Designing a minibinder for a cyclic nucleotide-binding domain

The surface this binder covers is mostly helical, with exposed nonpolar side chains bordered by polar ones and a short loop. It belongs to a cyclic nucleotide-binding domain-containing protein from Betaproteobacteria. All structures and binding effects described here are computed, and none has been measured.

Target sequence: MSLVIDTLRTSTITEELSDAEVDILAGLFEVRDYKAGEAIVQPNGDHPDNLYILAHGDIEVRLQSGEGESTIHVLKPGDLAGMITFVGGAASQVSAALYAVGNTKVLSLERARFESLINSHPMIVYKVMRGVARNMHGIVRRVNVQSAELSNYIYRTHGRY

Starting binder sequence: MNEFIKEFVDAFVKLAKQSDHSELFLDLARNVLEIYKESGELNEDEAEEVDRIIEELEEYIKSR

In silico complex, binder last:
């Protein structure tokens, strides 16, 4: 039983996919290993256009602010990261850093590999992108309840409220 | 309009332009916009803007 397939089946982005579709999607993912304290995504650095799914371990999401760096969230197995740049958003709008807490395994999917399915398996692309949008919507709702500062940081909001 | 919503709409329009399945990705854009309208995060002016964007997407696909 593949770690990739097991992790994908627990993720919300595969809720609507058949087992055959999950198998196709799984073939596009790469497994990355990280040690405690290692950065998965650097602040202020180049950000790859990758979607990340936490397979094992924990990831701290840290926010850079004028008062230093603070942990704003901890990702658990099945959680997603990198969604904004994956859907085509500007990398400069991503200012959070991701750090492995302990020994951590992460699934990584390059946007270009995913987009290669656009004509051959358009329903996979549709269902995955809809799942990403739903996941991002859930995050926006939580942030709006907590603070405007966090919402501005994560999503770079302009004039919408 | 929410910058997050704009980024999603732009990404889905790009997919539609690249795809032999343009109507599928227009439907995706509509689906995402409807989710956000129903969340109560949009005021009346924003909801009308979302409706206009949906209409523009539909006309874009038809004009091809």
């Amino acid at each position: 039983m593949s770690l990739v397939i097991d992790t994908l089946r627990t993720s919300t982005i595969t809720e609507e996919l058949s087992d055959a579709e999950v198998d196709i999607l799984a073939g596009l993912f790469e497994v990355r290993d990280y040690k405690a304290g290692e950065a998965i995504v650097q602040p202020n650095g180049d950000h790859p256009d990758n979607l990340y799914i936490l397979a094992h371990g924990d990831i701290e999401v840290r926010l850079q602010s004028g008062e230093g760096e603070s942990t704003i969230h901890v990702l658990k197995p099945g959680d997603l990261a990198g969604m904004i740049t994956f859907v085509g958003g500007a990398a400069s709008q991503v200012s959070a850093a991701l750090y492995a807490v302990g020994n951590t395994k992460v699934l990584s999917l390059e946007r270009a590999r995913f987009e290669s399915l656009i004509n051959s398996h358009p329903m996979i692309v549709y269902k995955v992108m809809r799942g990403v949008a739903r996941n991002m919507h859930g995050i926006v709702r939580r942030v709006n309840v907590q603070s405007a500062e966090l919402s501005n940081y994560i999503y770079r909001t302009h004039g919408r409220y | 309009m929410n910058e997050f919503i704009k980024e999603f709409v732009d990404a889905f329009v790009k997919l539609a332009k690249q795809s032999d399945h343009s109507e599928l990705f227009l439907d995706l854009a509509r689906n995402v916009l409807e989710i956000y309208k129903e969340s109560g995060e949009l005021n009346e002016d924003e909801a009308e803007e979302v409706d206009r964007i949906i209409e523009e997407l539909e006309e874009y696909i038809k004009s091809r």

The binder has 64 residues and meets the target mainly through its first two helices and the loop between them. Every residue named with a number above 64 belongs to the target, and the rest belong to the binder. Each candidate is made from the reference, the best design so far, and compared with it.

1. Ser19, in the binder's connecting loop, rests against the target's Ile118. What does S19M do? The swap is predicted to be harmful and is dropped. The candidate cannot be placed reliably on the target, perhaps because this turn has little room for a long side chain.

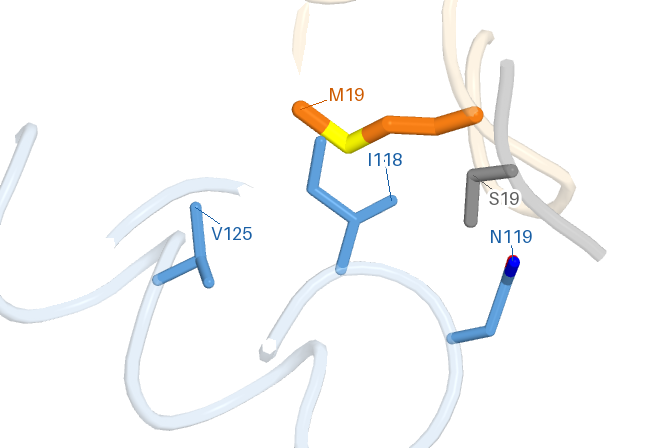
S19M near target Ile118, Asn119 and Val125, with the old side chain gray, the new one orange and target residues blue. Dashes in these pictures mark polar contacts in a single prediction; the text goes by what most predictions agree on, which may be fewer bonds.

2. Phe12 in the first helix touches Met129. In the second, Leu24 lies against Pro122, Met123 and Tyr126, and Val32 against Ala133. How does F12W/L24A/V32D fare? It comes out behind in the prediction, and the reference stays. No dependable binding position emerges. Three nonpolar contacts change together, so the blame cannot be assigned.

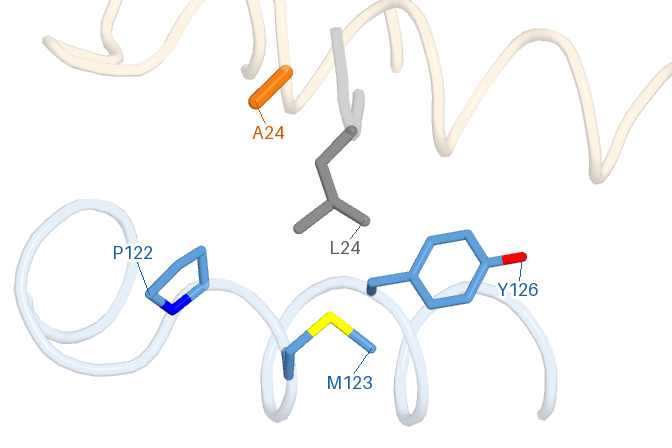
L24A with target Pro122, Met123 and Tyr126.

3. Leu15, in the first helix, contacts Ile118. What follows from L15Y? This swap is expected to help, and the candidate becomes the reference. Tyr15 lies against Glu115, Ile118, Val125 and Met129 and hydrogen-bonds to Glu115. Nearby, Lys14 gains a salt bridge to Glu115, and Ser19 trades its Ile118 contact for a hydrogen bond to Asn119. Tyrosine probably suits the site because its ring covers nonpolar surface while its hydroxyl meets the polar rim.

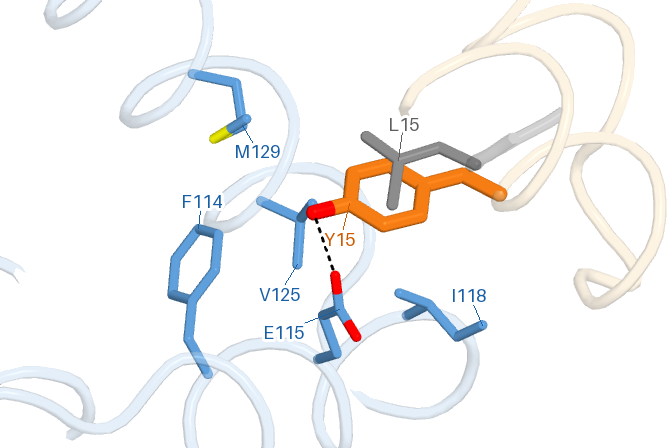
L15Y among target Phe114, Glu115, Ile118, Val125 and Met129.

4. Lys14 now pairs with Glu115, while Asn31 and Val32 in the second helix touch Arg130 and Ala133, respectively. What is the effect of K14E/N31E/V32E? The candidate is inferior by the score and is set aside. Glu14 has no lasting partner, Glu31 only grazes Tyr126 and Arg130, and Glu32 still meets Ala133. Hydrogen bonds from Ser19 and Tyr36 also disappear. Replacing the salt bridge with like charges is a plausible cost, though that swap is not isolated.

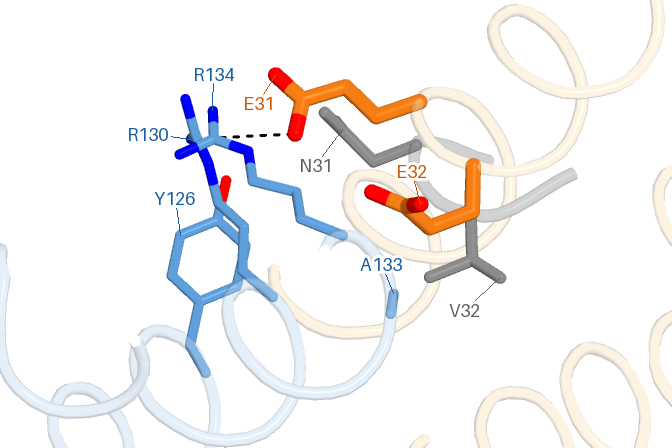
V32E and N31E with target Tyr126, Arg130, Ala133 and Arg134.

5. Tyr15 spans the patch around Ile118, Ser19 bonds to Asn119, and Leu28 in the second helix leans on Tyr126 and Arg130. Where does Y15E/S19G/L28D land? It falls far behind in the prediction and is discarded. The model finds no convincing complex. Two acids replace side chains that covered the target, and glycine removes a hydroxyl, so any of the swaps could contribute.

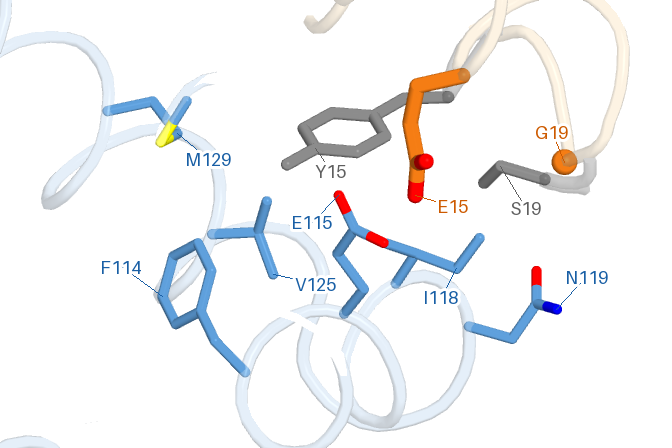
Y15E and S19G, overlaid on the reference pose, near target Glu115, Ile118, Asn119 and Met129.

6. Glu7, in the first helix, touches Gly89 in the target's loop. Does shortening it with E7D matter? The change is computed to be favorable, and Asp7 enters the reference. It keeps the same charge and still touches Gly89, so the contacts do not explain the gain.

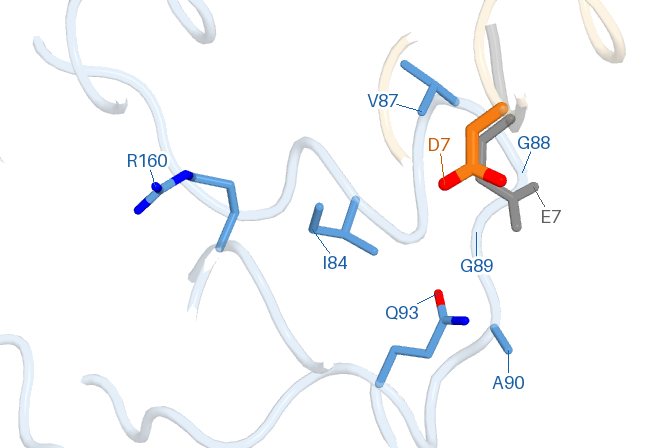
E7D beside target Val87, Gly88, Gly89, Ala90 and Gln93.

7. Ala11, one helical turn along, only brushes Val87. What happens with A11F? The swap is expected to hurt badly and is not kept. Phe11 does reach Val87, Arg111 and Met129, but extra contact need not mean a better fit. The ring may crowd a place where the helix has to sit close.

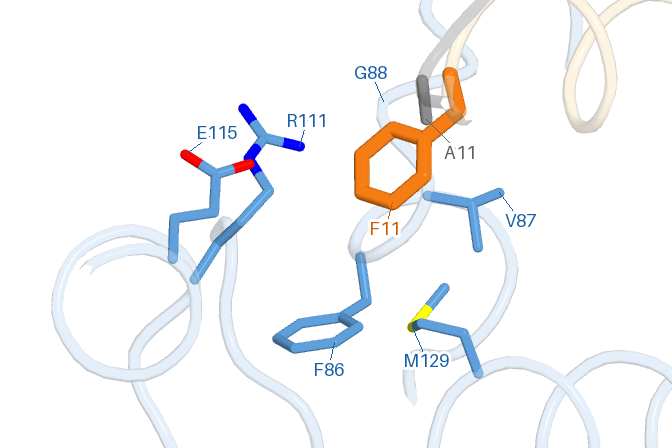
A11F with target Val87, Arg111 and Met129.

8. Phe8, in the first helix, nestles among Val87, Met129, Val132, Ala133 and Met136. How does F8I compare? It is far inferior by the score, so Phe8 stays. Ile8 retains only Val87 and Met136. Although Leu28 picks up Met129, the Lys14 salt bridge and the Ser19 hydrogen bonds are lost. A shorter, branched side chain probably cannot fill the space the ring occupies.

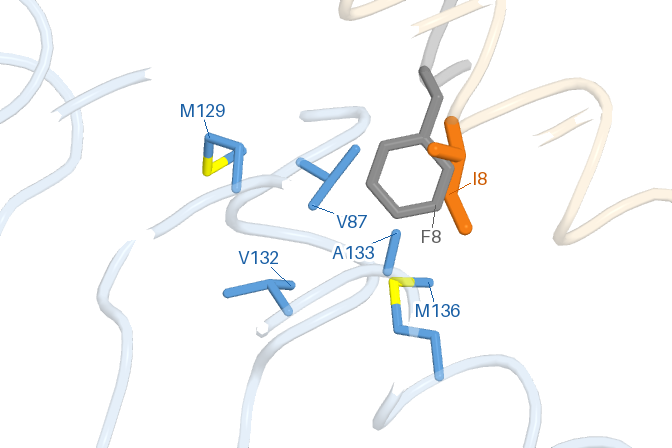
F8I among target Val87, Met129, Val132, Ala133 and Met136.

9. Ala11 sits at the edge of Val87, the loop residue His21 meets Pro122, and Leu28 meets Tyr126 and Arg130. What comes of A11L/H21L/L28F? The combination is predicted to be very harmful and is abandoned. Its placement on the target is uncertain. Added bulk at position 11 would echo candidate 7, but the other swaps may matter as much.

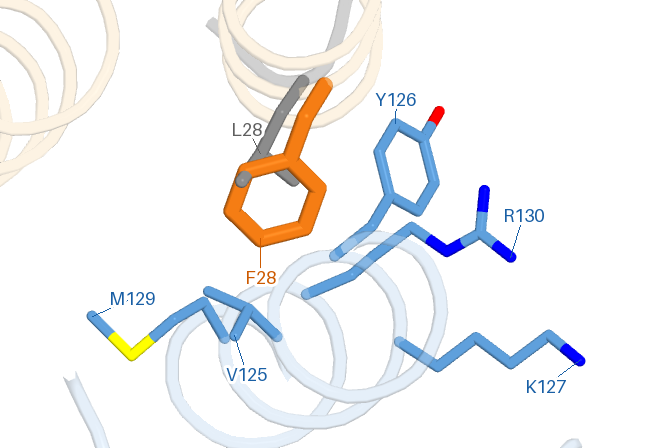
L28F, overlaid on the reference pose, near target Tyr126, Met129 and Arg130.

10. What does L28F do alone, replacing only the leucine against Tyr126 and Arg130? It is computed to be strongly unfavorable, and Leu28 remains. The binder shifts, and Phe28 touches only Tyr126. Phe4 trades Val140 for Val87, Phe8 loses Met136, and Asp27 loses its hydrogen bond to Tyr126. The ring seems not to fit where leucine does, which could also account for candidate 9.

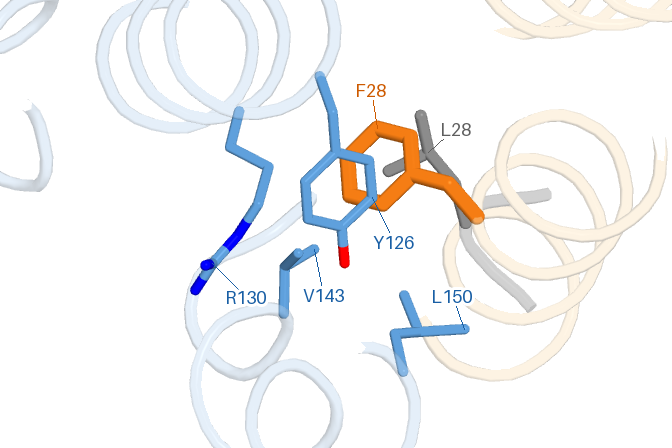
L28F with target Tyr126 and Arg130, the old binder overlaid on the new pose.

11. Asp7 touches Gly89, Phe8 fills the patch around Val132, and Glu41, in the loop after the second helix, skims His137, Val140 and Arg141. What is the verdict on D7E/F8M/E41D? The candidate comes out behind in the prediction, leaving the reference unchanged. Glu7 adds hydrogen bonds to Gln93 and the Ala90 backbone, and Asp41 forms a salt bridge with Arg141. However, Met8 holds only Val87 and Ala133, and the Lys14 salt bridge goes. The new polar links apparently fail to offset losing the ring and undoing E7D.

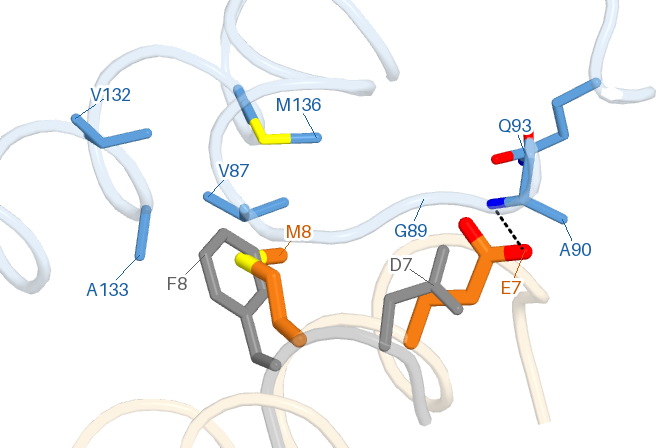
F8M and D7E with target Val87, Gly89, Ala90, Gln93 and Ala133.

12. In the present reference, Ser19 hydrogen-bonds to Asn119 and the backbone of Ile118. How does S19M fare in this setting? It is expected to hurt greatly and is rejected. Again the binder has no trustworthy placement. Methionine lacks the hydroxyl, but it also fared poorly before these bonds appeared, so its size may be part of the problem.

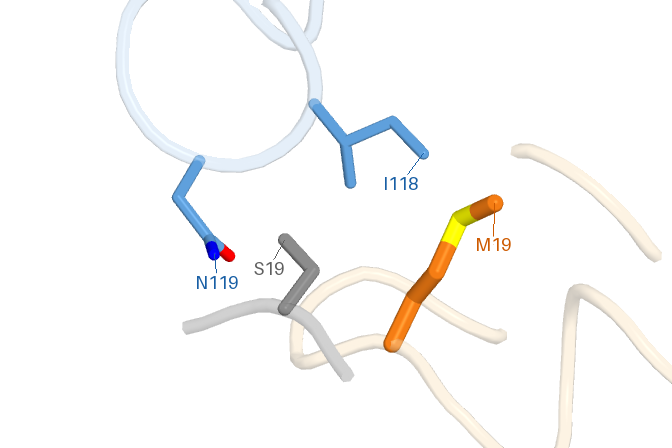
S19M beside target Ile118 and Asn119.

13. Phe12 touches Met129, Ser19 bonds to Ile118 and Asn119, and Leu24 covers Pro122, Met123 and Tyr126. What results from F12V/S19N/L24V? The candidate is much inferior by the score and goes no further. The prediction settles on no clear arrangement. The valines offer less reach and asparagine is bulkier than serine, but their effects cannot be separated.

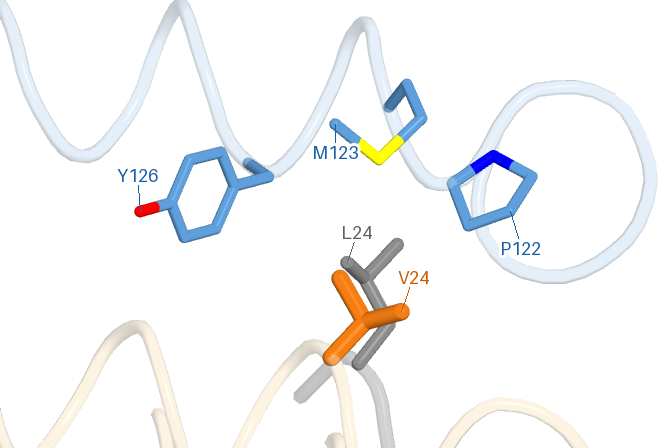
L24V with target Pro122, Met123 and Tyr126.

14. Phe12 meets Met129, while Val32 and Ile35, along the second helix, meet Ala133 and Arg134, respectively. What does F12L/V32E/I35Y bring? It comes out far ahead in the prediction, and all three swaps pass into the reference. Leu12 keeps Met129, Glu32 touches Ala133 and hydrogen-bonds to His137, and Tyr35 lies against His137. Elsewhere, Glu3 gains Gln93, Phe4 gains Val87 and Tyr15 gains Phe114. Phe4 loses Val140, Phe8 loses Met136, and Ser19 loses its bond to Ile118. Closer engagement of His137 may drive the gain, but no swap earns the credit alone. V32E was also in candidate 4, where it made no such bond.

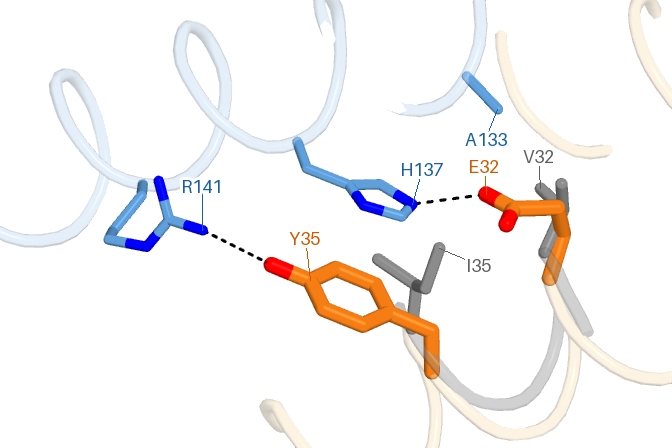
I35Y and V32E with target Ala133, His137 and Arg141, the old binder overlaid on the new pose.

15. Phe8 now contacts Val87, Met129, Val132 and Ala133. What happens when F8H substitutes a different ring? The swap is computed to be highly unfavorable and is left out. No reliable complex is modelled. Histidine is smaller and more polar, so alongside the isoleucine and methionine results, this suggests the site needs a large nonpolar ring.

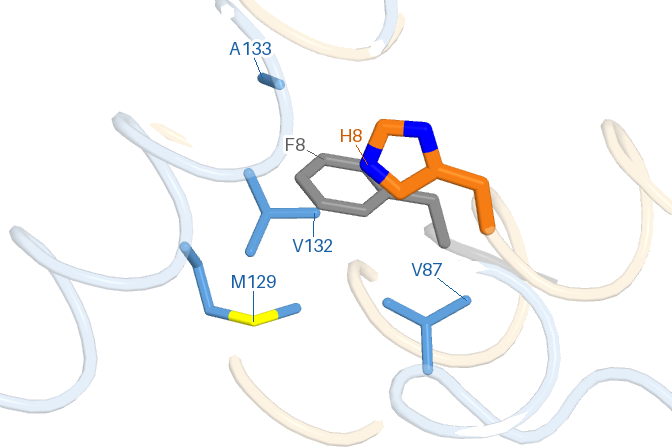
F8H, overlaid on the reference pose, among target Val87, Met129, Val132 and Ala133.

16. Phe4, early in the first helix, covers Met83, Ile84, Val87 and Met136. Glu32 touches Ala133 and bonds to His137, and Glu41 touches Val140 and bonds to Asn144. How does F4V/E32K/E41D turn out? It is predicted to be severely harmful, and the reference holds. The binder's position becomes doubtful. Shrinking Phe4, reversing the charge at 32 and shortening Glu41 are all possible causes.

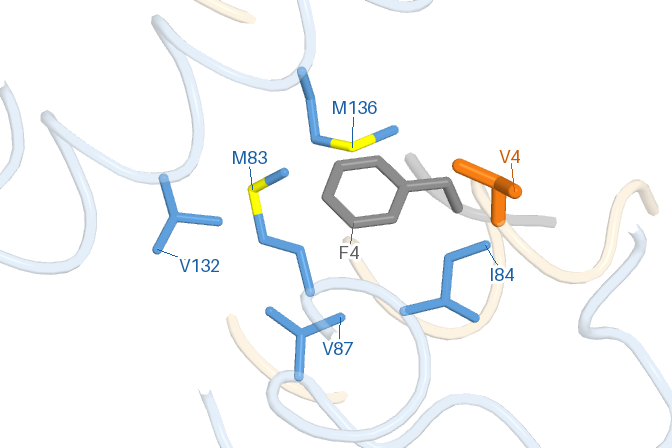
F4V, overlaid on the reference pose, near target Met83, Ile84, Val87 and Met136.

17. What if E32F alone replaces the glutamate that meets Ala133 and bonds to His137? This candidate trails far behind in the prediction, so Glu32 is retained. Phe32 touches only Ala133. Tyr35 gains a hydrogen bond to His137, but Tyr36 loses Val140 and Lys14 comes near the like-charged Arg111. In this design, glutamate's bond to His137 appears to be worth more than a nonpolar ring.

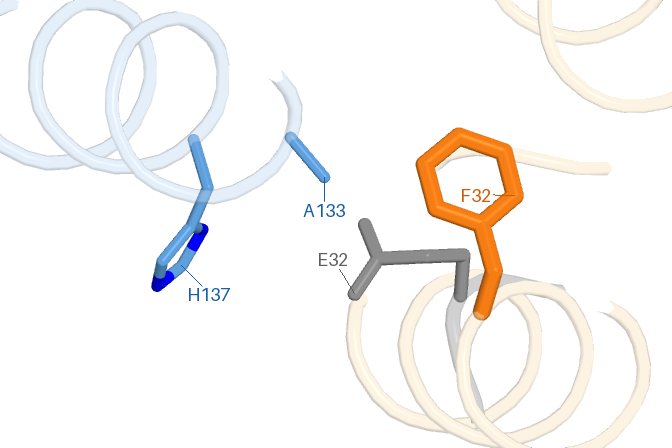
E32F beside target Ala133 and His137.

18. Leu24, near the start of the second helix, rests on Met123 and Tyr126. What does L24W change? The swap is predicted to be harmless but no real improvement, and Leu24 stays. Trp24 keeps those partners and adds Pro122. This edge of the interface seems to have room for bulk without rewarding it.

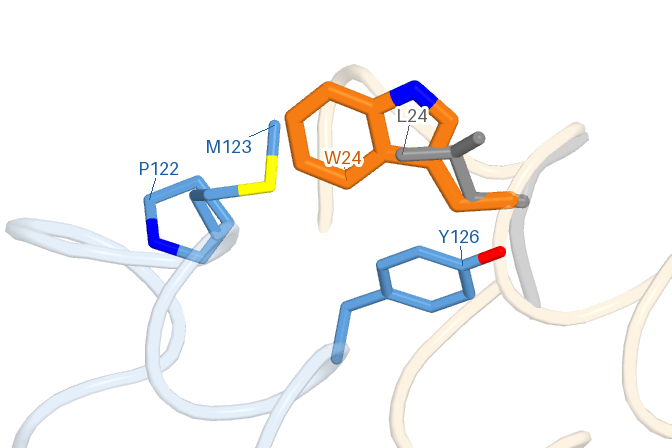
L24W with target Pro122, Met123 and Tyr126.

19. Leu12 lies against the target's Met129. What is the consequence of L12D? It is expected to hurt substantially and is not adopted. The model gives no credible binding position. Burying a carboxylate against methionine is probably costly, whereas both leucine and phenylalanine can supply a nonpolar contact here.

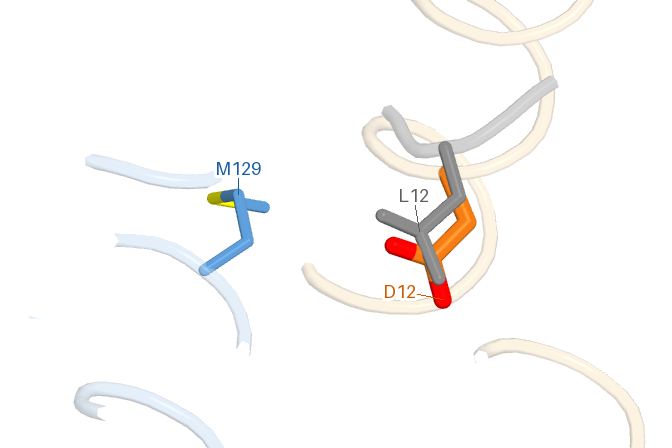
L12D, overlaid on the reference pose, beside target Met129.

The best design overall is candidate 14, carrying E7D/F12L/L15Y/V32E/I35Y. It is far superior to the start by the score, and its interface is predicted with confidence.

Final binder sequence: MNEFIKDFVDALVKYAKQSDHSELFLDLARNELEYYKESGELNEDEAEEVDRIIEELEEYIKSR

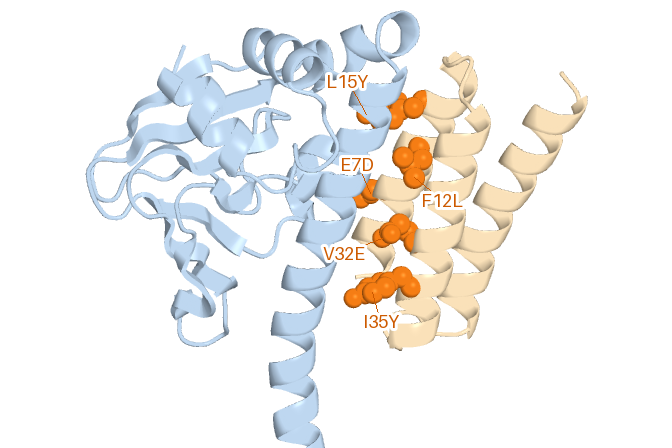
The whole final complex, with the target pale blue, the binder pale orange and side chains that differ from the start as orange spheres.

The predictions favor a nonpolar core fitted closely to the target's Val87, Met129, Val132 and Ala133. On the binder, that means phenylalanine at 8, a nonpolar residue such as leucine at 12, and leucine at 28 against Tyr126, Met129 and Arg130. Phe4 extends the core toward Met83, Ile84 and Met136, though it was never changed alone. Position 24 accepts leucine or tryptophan.

Around that core, the predictions favor tyrosine at 15, covering Ile118 and bonding to Glu115 with Lys14 beside it. They prefer aspartate to glutamate at 7, and glutamate at 32 facing His137, in the company of Leu12 and Tyr35. Small residues appear best at 11 and 19. The swaps to avoid are a ring at 11, 28 or 32, methionine at 19, an acid at 12, and anything smaller or more polar at 8. Simply adding contacts is not enough to improve predicted binding at this surface.